The target is a DUF1844 domain-containing protein from an Acidobacteriota bacterium. The site is a surface of helices and flanking loops, mixing nonpolar and charged side chains, and the binder is a nanobody.

Target sequence: MDTQDQNGISFASFVLSLATTTAVHFGDIPDPNTGKRGEPDLAAAGHIIELIAMLQEKTRGNLSSPEEKLLDDLLYELRLRFVQAQQGDRRIVEP

Starting nanobody: EVQLVESGGGVVQPGGSLRLSCVASRIGRPVLIMAWYRQTPGNQRDWLATIIGDDSTNYADSVKGRFTVSRDNAKNTVYLQMNSLRPEDTALYYCRDLVRQYWGQGTLVTVSS

Folding the sequences together gives this model.
């Protein structure tokens, strides 16, 4: 049996899928599985941001320059969004 | 400094088509995750569609089959092709960068006979 199953999701697409999941938890877009836009769940959003941060740490020295830049950009922006959401500013979500 | 600018709105008859554009003015970076919304007076903005960096797309049931979102990374532009327009599609249409949390100013679409 071939135990090498390395085909599939690229690192970038995986990290982008995690970032998209935070948008669901922030209440910015609907959950693609239910089609419903839920109440913000900041604990869940924060958990995913920490998963992305853990991935950055565990992959240190093993990423291409574009992959490193992707992680840096995403973590910066997602952490900023998290802080904004903690302040309870619903106007940012609703213009 | 990043700005999103929507364009392509206008007045169209029922059954007509329009193509909206959302241009992100930024230095050398593609839009990673972008969504389209629309708003009628007195109501919250309704989500319509999302496109992410690998061109995966999702649509609200109300527009699925009629609206198509696409992107041109070289122009840092995302499009919303709207076909078979109905009077209930009359709204102010917005694009939103879901990562950087920028909104455009909106472009008005009016569908009337």
């Amino acid at each position: 049996m071939d135990t090498q199953d390395q085909n599939g999701i690229s690192f970038a697409s995986f990290v982008l899928s995690l970032a998209t999941t935070t948008a669901v938890h922030f209440g910015d877009i609907p959950d693609p599985n239910t089609g419903k836009r839920g109440e913000p769940d900041l604990a869940a959003a924060g958990h995913i941001i920490e998963l992305i941060a853990m991935l950055q740490e565990k992959t240190r020295g093993n990423l291409s320059s574009p992959e490193e830049k992707l992680l840096d950009d995403l973590l910066y922006e997602l952490r900023l969004r998290f802080v904004q959401a903690q302040q309870g500013d619903r106007r940012i979500v609703e213009p | 400094e990043v700005q999103l600018v929507e364009s392509g709105g206008g007045v169209v008859q029922p059954g007509g088509s329009l193509r909206l554009s959302c241009v992100a003015s930024r230095i050398g970076r593609p839009v990673l995750i972008m969504a389209w919304y629309r708003q009628t007076p007195g109501n919250q903005r309704d989500w319509l569609a999302t496109i992410i960096g690998d061109d995966s797309t999702n649509y609200a049931d109300s527009v699925k089959g009629r609206f198509t979102v696409s992107r041109d990374n070289a122009k840092n532009t995302v499009y919303l092709q709207m076909n078979s327009l109905r009077p209930e599609d009359t709204a102010l249409y917005y694009c939103r960068d879901l990562v950087r949390q920028y909104w455009g100013q909106g472009t008005l679409v009016t569908v009337s006979s």

Every structure and outcome described here comes from computation, and none has been measured. Numbering runs sequentially along each chain, without an antibody numbering scheme. All substitutions are in the binder, and each step is made on and compared with the running best, initially the starting nanobody.

Step 1. What do D54E in CDR2 and L98A in CDR3 do?

Prediction: The variant is predicted to bind far worse. Binder D54 has no stable contact, while L98 rests against target I29. Alanine may be too short to supply that nonpolar packing, but the variant has no reliable pose and the two effects cannot be separated.

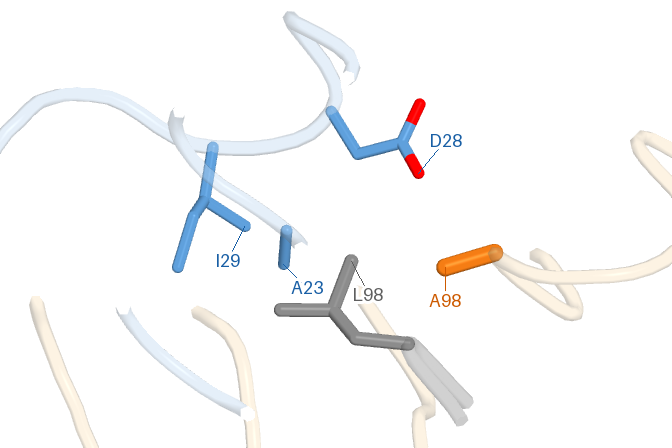
L98A near target A23, D28 and I29, with the old side chain gray, the new one orange and target residues blue. In every panel, a dashed line is a polar contact in that particular model; the description keeps to bonds found in a majority of the models.

Step 2. How does R100E in CDR3 fare?

Prediction: Predicted affinity falls. The arginine lies against target E77, whereas the glutamate meets target L80 in a shifted pose. Binder R29 gains a salt bridge to target D72, but binder Y37 and R96 lose contacts with target D28. A negative charge near the acidic E77 is a plausible cause.

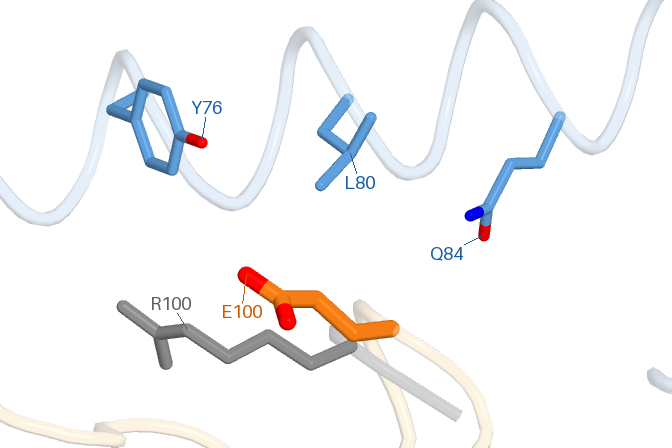
R100E with target Y76, L80 and Q84.

Step 3. What follows from L32M in CDR1 with R96T in CDR3?

Prediction: The pair is predicted to diminish binding. The pose moves, and binder position 32 trades target L16 and L70 for D73, L74 and E77. Binder T96 makes no lasting contact, giving up the arginine's salt bridge to target D28. Either substitution could be responsible.

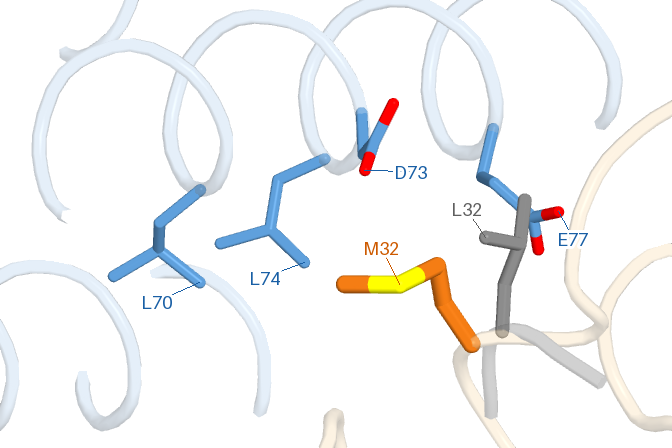
L32M with target L70, D73, L74 and E77.

Step 4. What about T50K in CDR2 with L98H?

Prediction: This design is far less likely to bind, by the model, and finds no dependable pose. Binder T50 grazes target I29 and L98 packs against it. A charged lysine and a polar histidine may both be poor neighbours for that greasy side chain.

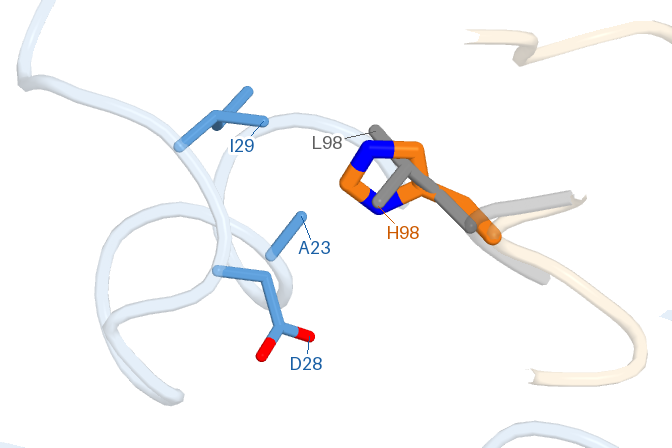
L98H overlaid near target A23, D28 and I29.

Step 5. What is the effect of L32F with V99S in CDR3?

Prediction: The design ranks about the same, and the running best stays. In a shifted pose, binder F32 leaves target L16 and L70 for D73, L74 and E77. Binder S99 lacks the valine's packing on target L74 but hydrogen-bonds to E77. The salt bridge from binder R96 to target D28 disappears, so gains and losses may cancel.

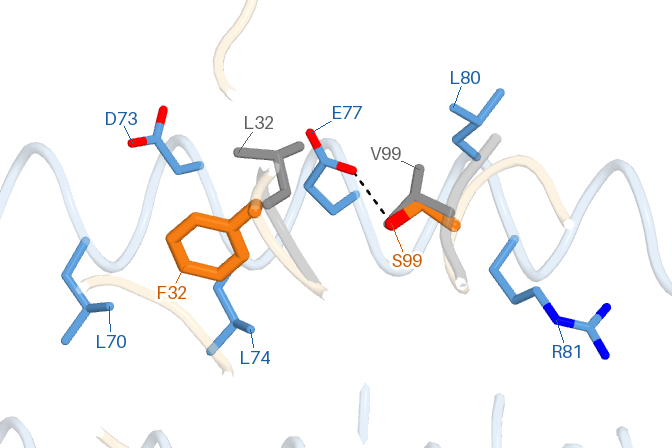
L32F and V99S with target L70, D73, L74, E77, L80 and R81.

Step 6. What does T50M do?

Prediction: Predicted affinity is essentially unchanged, and the substitution is not kept. Methionine packs against target I29, which threonine only brushes. A long nonpolar side chain seems tolerated here, although the added contact brings no clear benefit.

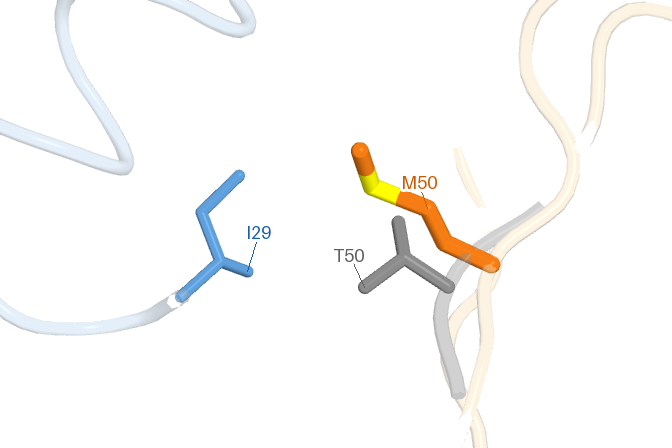
T50M beside target I29.

Step 7. How does R29Y in CDR1 fare with L98M?

Prediction: The variant ranks far worse, with no trustworthy pose. Tyrosine removes binder R29's salt bridge to target D73, along with a positive charge close to target K69. Methionine replaces the branched leucine that meets target I29. This step alone cannot say which matters.

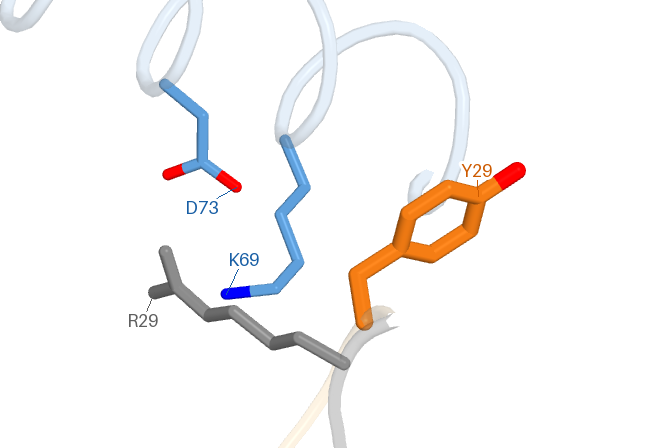
R29Y overlaid near target K69 and D73.

Step 8. What comes of I52L in CDR2 with R96K?

Prediction: The pair is predicted to bind worse, and the pose becomes uncertain. Binder I52 only skims target T20, while R96 pairs with target D28 close to the like-charged R81. Lysine keeps the charge and leucine the size, so shape may matter, but the contacts do not settle it.

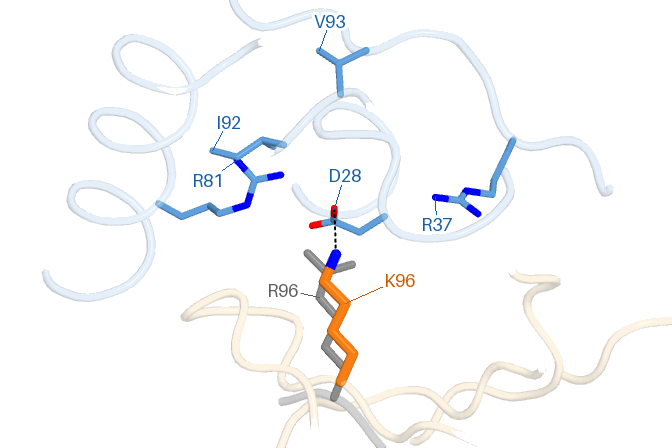
R96K with target D28, R37, R81, I92 and V93.

Step 9. What happens when R29Y is paired with D55E in CDR2?

Prediction: Predicted affinity rises, and both substitutions enter the running best. Binder position 55 has no stable contact before or after, and Y29 has none either, so new contacts do not explain the gain. Relief of repulsion from target K69 may outweigh the lost salt bridge to D73. Since R29Y is tolerated here, suspicion for step 7 falls on L98M.

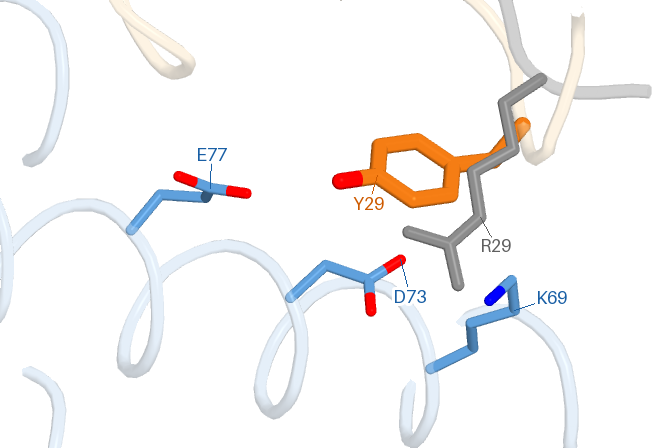
R29Y with target K69, D73 and E77.

Step 10. What do I33F in CDR1 and Q101D in CDR3 do?

Prediction: Together they are predicted to boost binding, and both are carried forward. Binder I33 touches target L16, A19 and T20, whereas F33 keeps A19 and reaches L74, E77 and L78, a largely nonpolar patch suited to an aromatic ring. Binder Q101 lies against target R81, whereas D101 forms a salt bridge with target R90.

The pose also shifts. Binder Y29 and P30 settle against target Y76, while binder Y37 loses its hydrogen bond to target D28 and W47 leaves target I29. Neither substitution can take the credit alone.

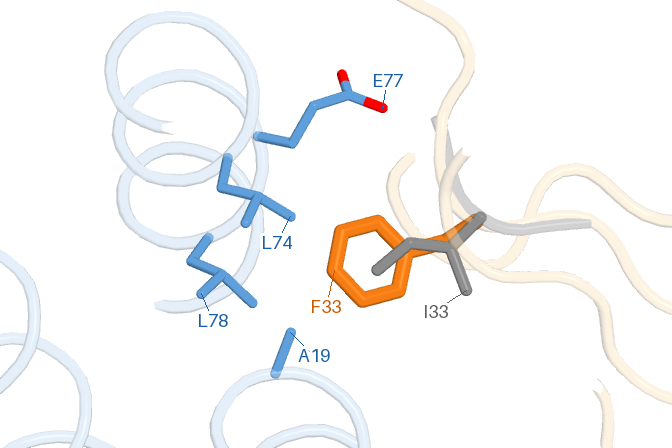
I33F with target A19, L74, E77 and L78.

Step 11. How does P30Y in CDR1 fare?

Prediction: The design is predicted to bind far worse. Binder P30 nestles against target D73, Y76 and E77, but the tyrosine holds no steady contact. Binder Y29 also loses target Y76, and L32 loses its backbone hydrogen bond to target E77. The compact, rigid proline probably shapes the loop for its neighbours.

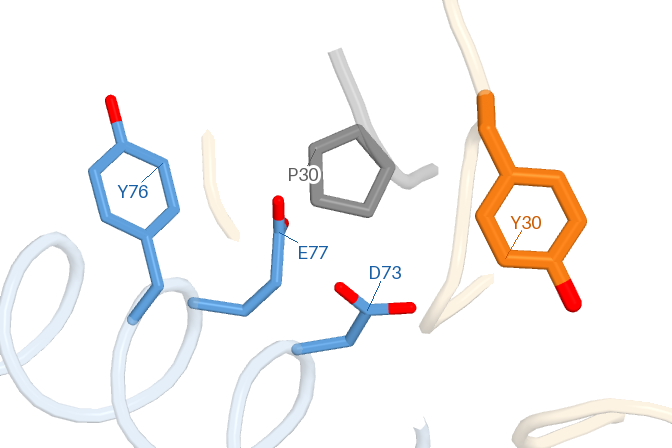
P30Y with target D73, Y76 and E77.

Step 12. What is the effect of S56A in CDR2 with R100E?

Prediction: The variant ranks worse. Alanine keeps the serine's contact with target L16 but cannot hydrogen-bond to T20. Glutamate still touches target L80 but forfeits the arginine's salt bridge to E77, and binder P30 slips off target Y76 and E77. The charge reversal echoes step 2, though S56A may contribute.

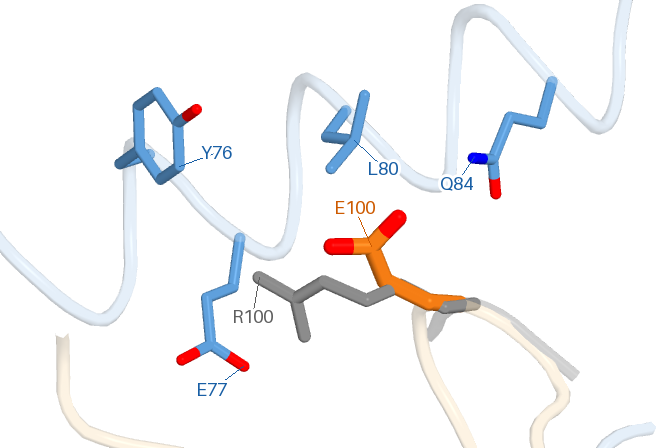
R100E with target Y76, E77, L80 and Q84.

Step 13. What does T50V do?

Prediction: The design is more likely to bind, by the model, and becomes the running best. Both side chains pack against target I29, and binder W47 now regains its contact there. Valine keeps threonine's branched shape with a methyl in place of the hydroxyl, which probably suits the isoleucine. Methionine gave no gain in the earlier pose, so compactness may matter too.

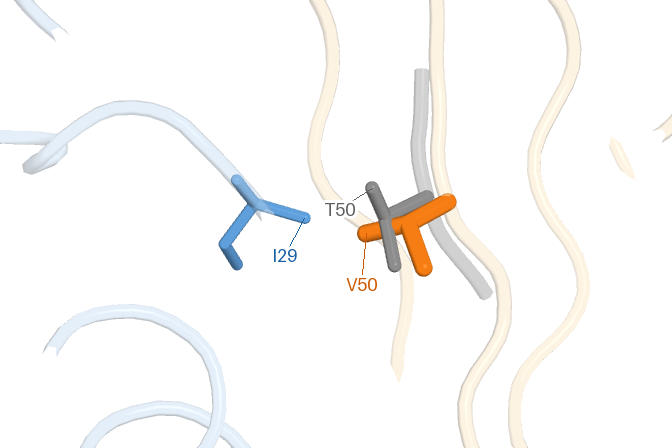
T50V beside target I29.

Step 14. What follows from L32Q with N58G in CDR2?

Prediction: Predicted affinity falls sharply, and no reliable pose emerges. Binder L32 lies across target D73, L74 and E77, while N58 hardly reaches target T20. A polar amide may sit badly against L74, or glycine may loosen CDR2.

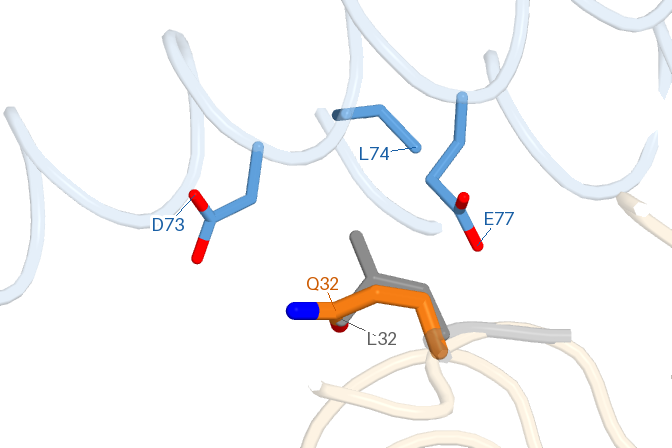
L32Q overlaid near target D73, L74 and E77.

Step 15. How do E55Q and S56F in CDR2 fare?

Prediction: They are predicted to diminish binding greatly. Binder position 55, previously without a stable partner, now touches target L16, while position 56 moves from L16 to T20. Binder W47 loses target I29. The bulky ring may push the binder out of place, though the lost charge at 55 could also matter.

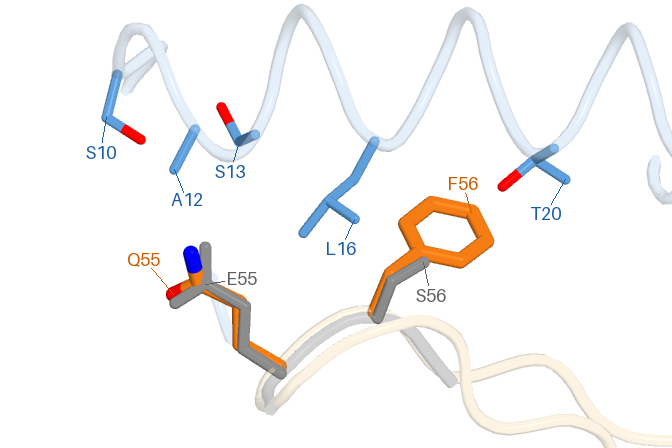
S56F and E55Q with target S10, A12, S13, L16 and T20.

Step 16. What about L98Y?

Prediction: The variant ranks far worse and has no dependable pose. In the running best, binder L98 hydrogen-bonds through its backbone to target R90. Tyrosine has the same backbone, so that contact does not directly explain the loss. With alanine, histidine and methionine also appearing in much poorer designs, leucine's particular shape may support CDR3.

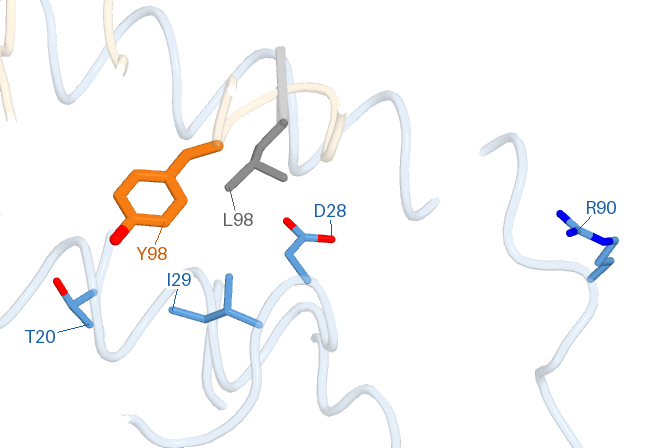
L98Y with target T20, D28, I29 and R90.

Step 17. What does G53F in CDR2 do?

Prediction: The design is far less likely to bind, by the model, and its placement is uncertain. Binder G53 just brushes target L16. There may be no room for a ring, or the loop may need a backbone conformation that glycine adopts most easily.

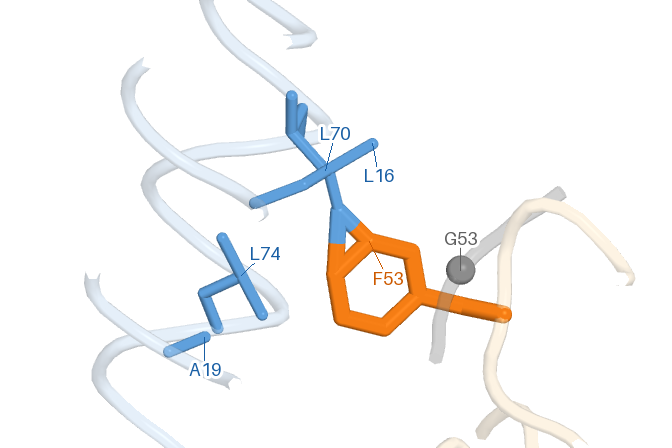
G53F with target L16, A19, L70 and L74.

The best design overall comes from step 13 and carries R29Y, I33F, T50V, D55E and Q101D. It is predicted to bind far better than the start, with a confidently modelled interface.

Final nanobody: EVQLVESGGGVVQPGGSLRLSCVASRIGYPVLFMAWYRQTPGNQRDWLAVIIGDESTNYADSVKGRFTVSRDNAKNTVYLQMNSLRPEDTALYYCRDLVRDYWGQGTLVTVSS

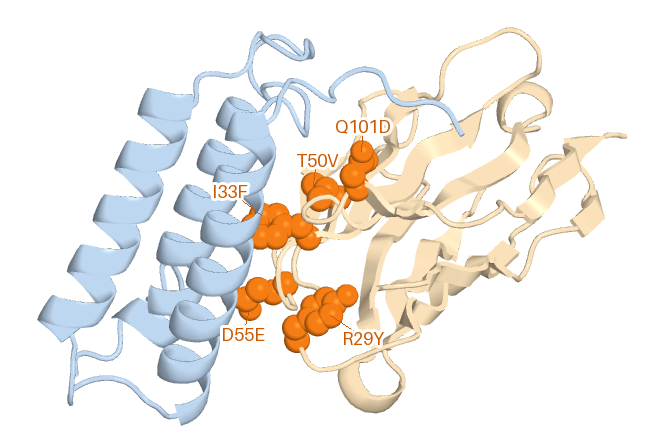
The final complex, with the target pale blue, the binder pale orange and side chains that differ from the start as orange spheres.

The predictions favor nonpolar packing on this target's helices, with complementary charges nearby. In CDR1, that means a proline at 30 against target D73, Y76 and E77, a leucine at 32 over L74, and a phenylalanine at 33 reaching A19, L74 and L78. Binder V50 and W47 cover target I29, while I52 meets target A19 and T20 and a small S56 meets L16. In CDR3, the favored arrangement keeps L98, packs V99 against target E77, L80 and R81, and pairs R100 with target E77 and D101 with target R90. Support for F33 and D101 comes only from their joint introduction.

The clearest things to avoid, by the predictions, are an acidic residue at binder position 100 and aromatic replacements for P30, G53 or L98. Paired substitutions also argue, less firmly, against any other change at 98, a polar residue at 32, bulk at 56 and replacing R96.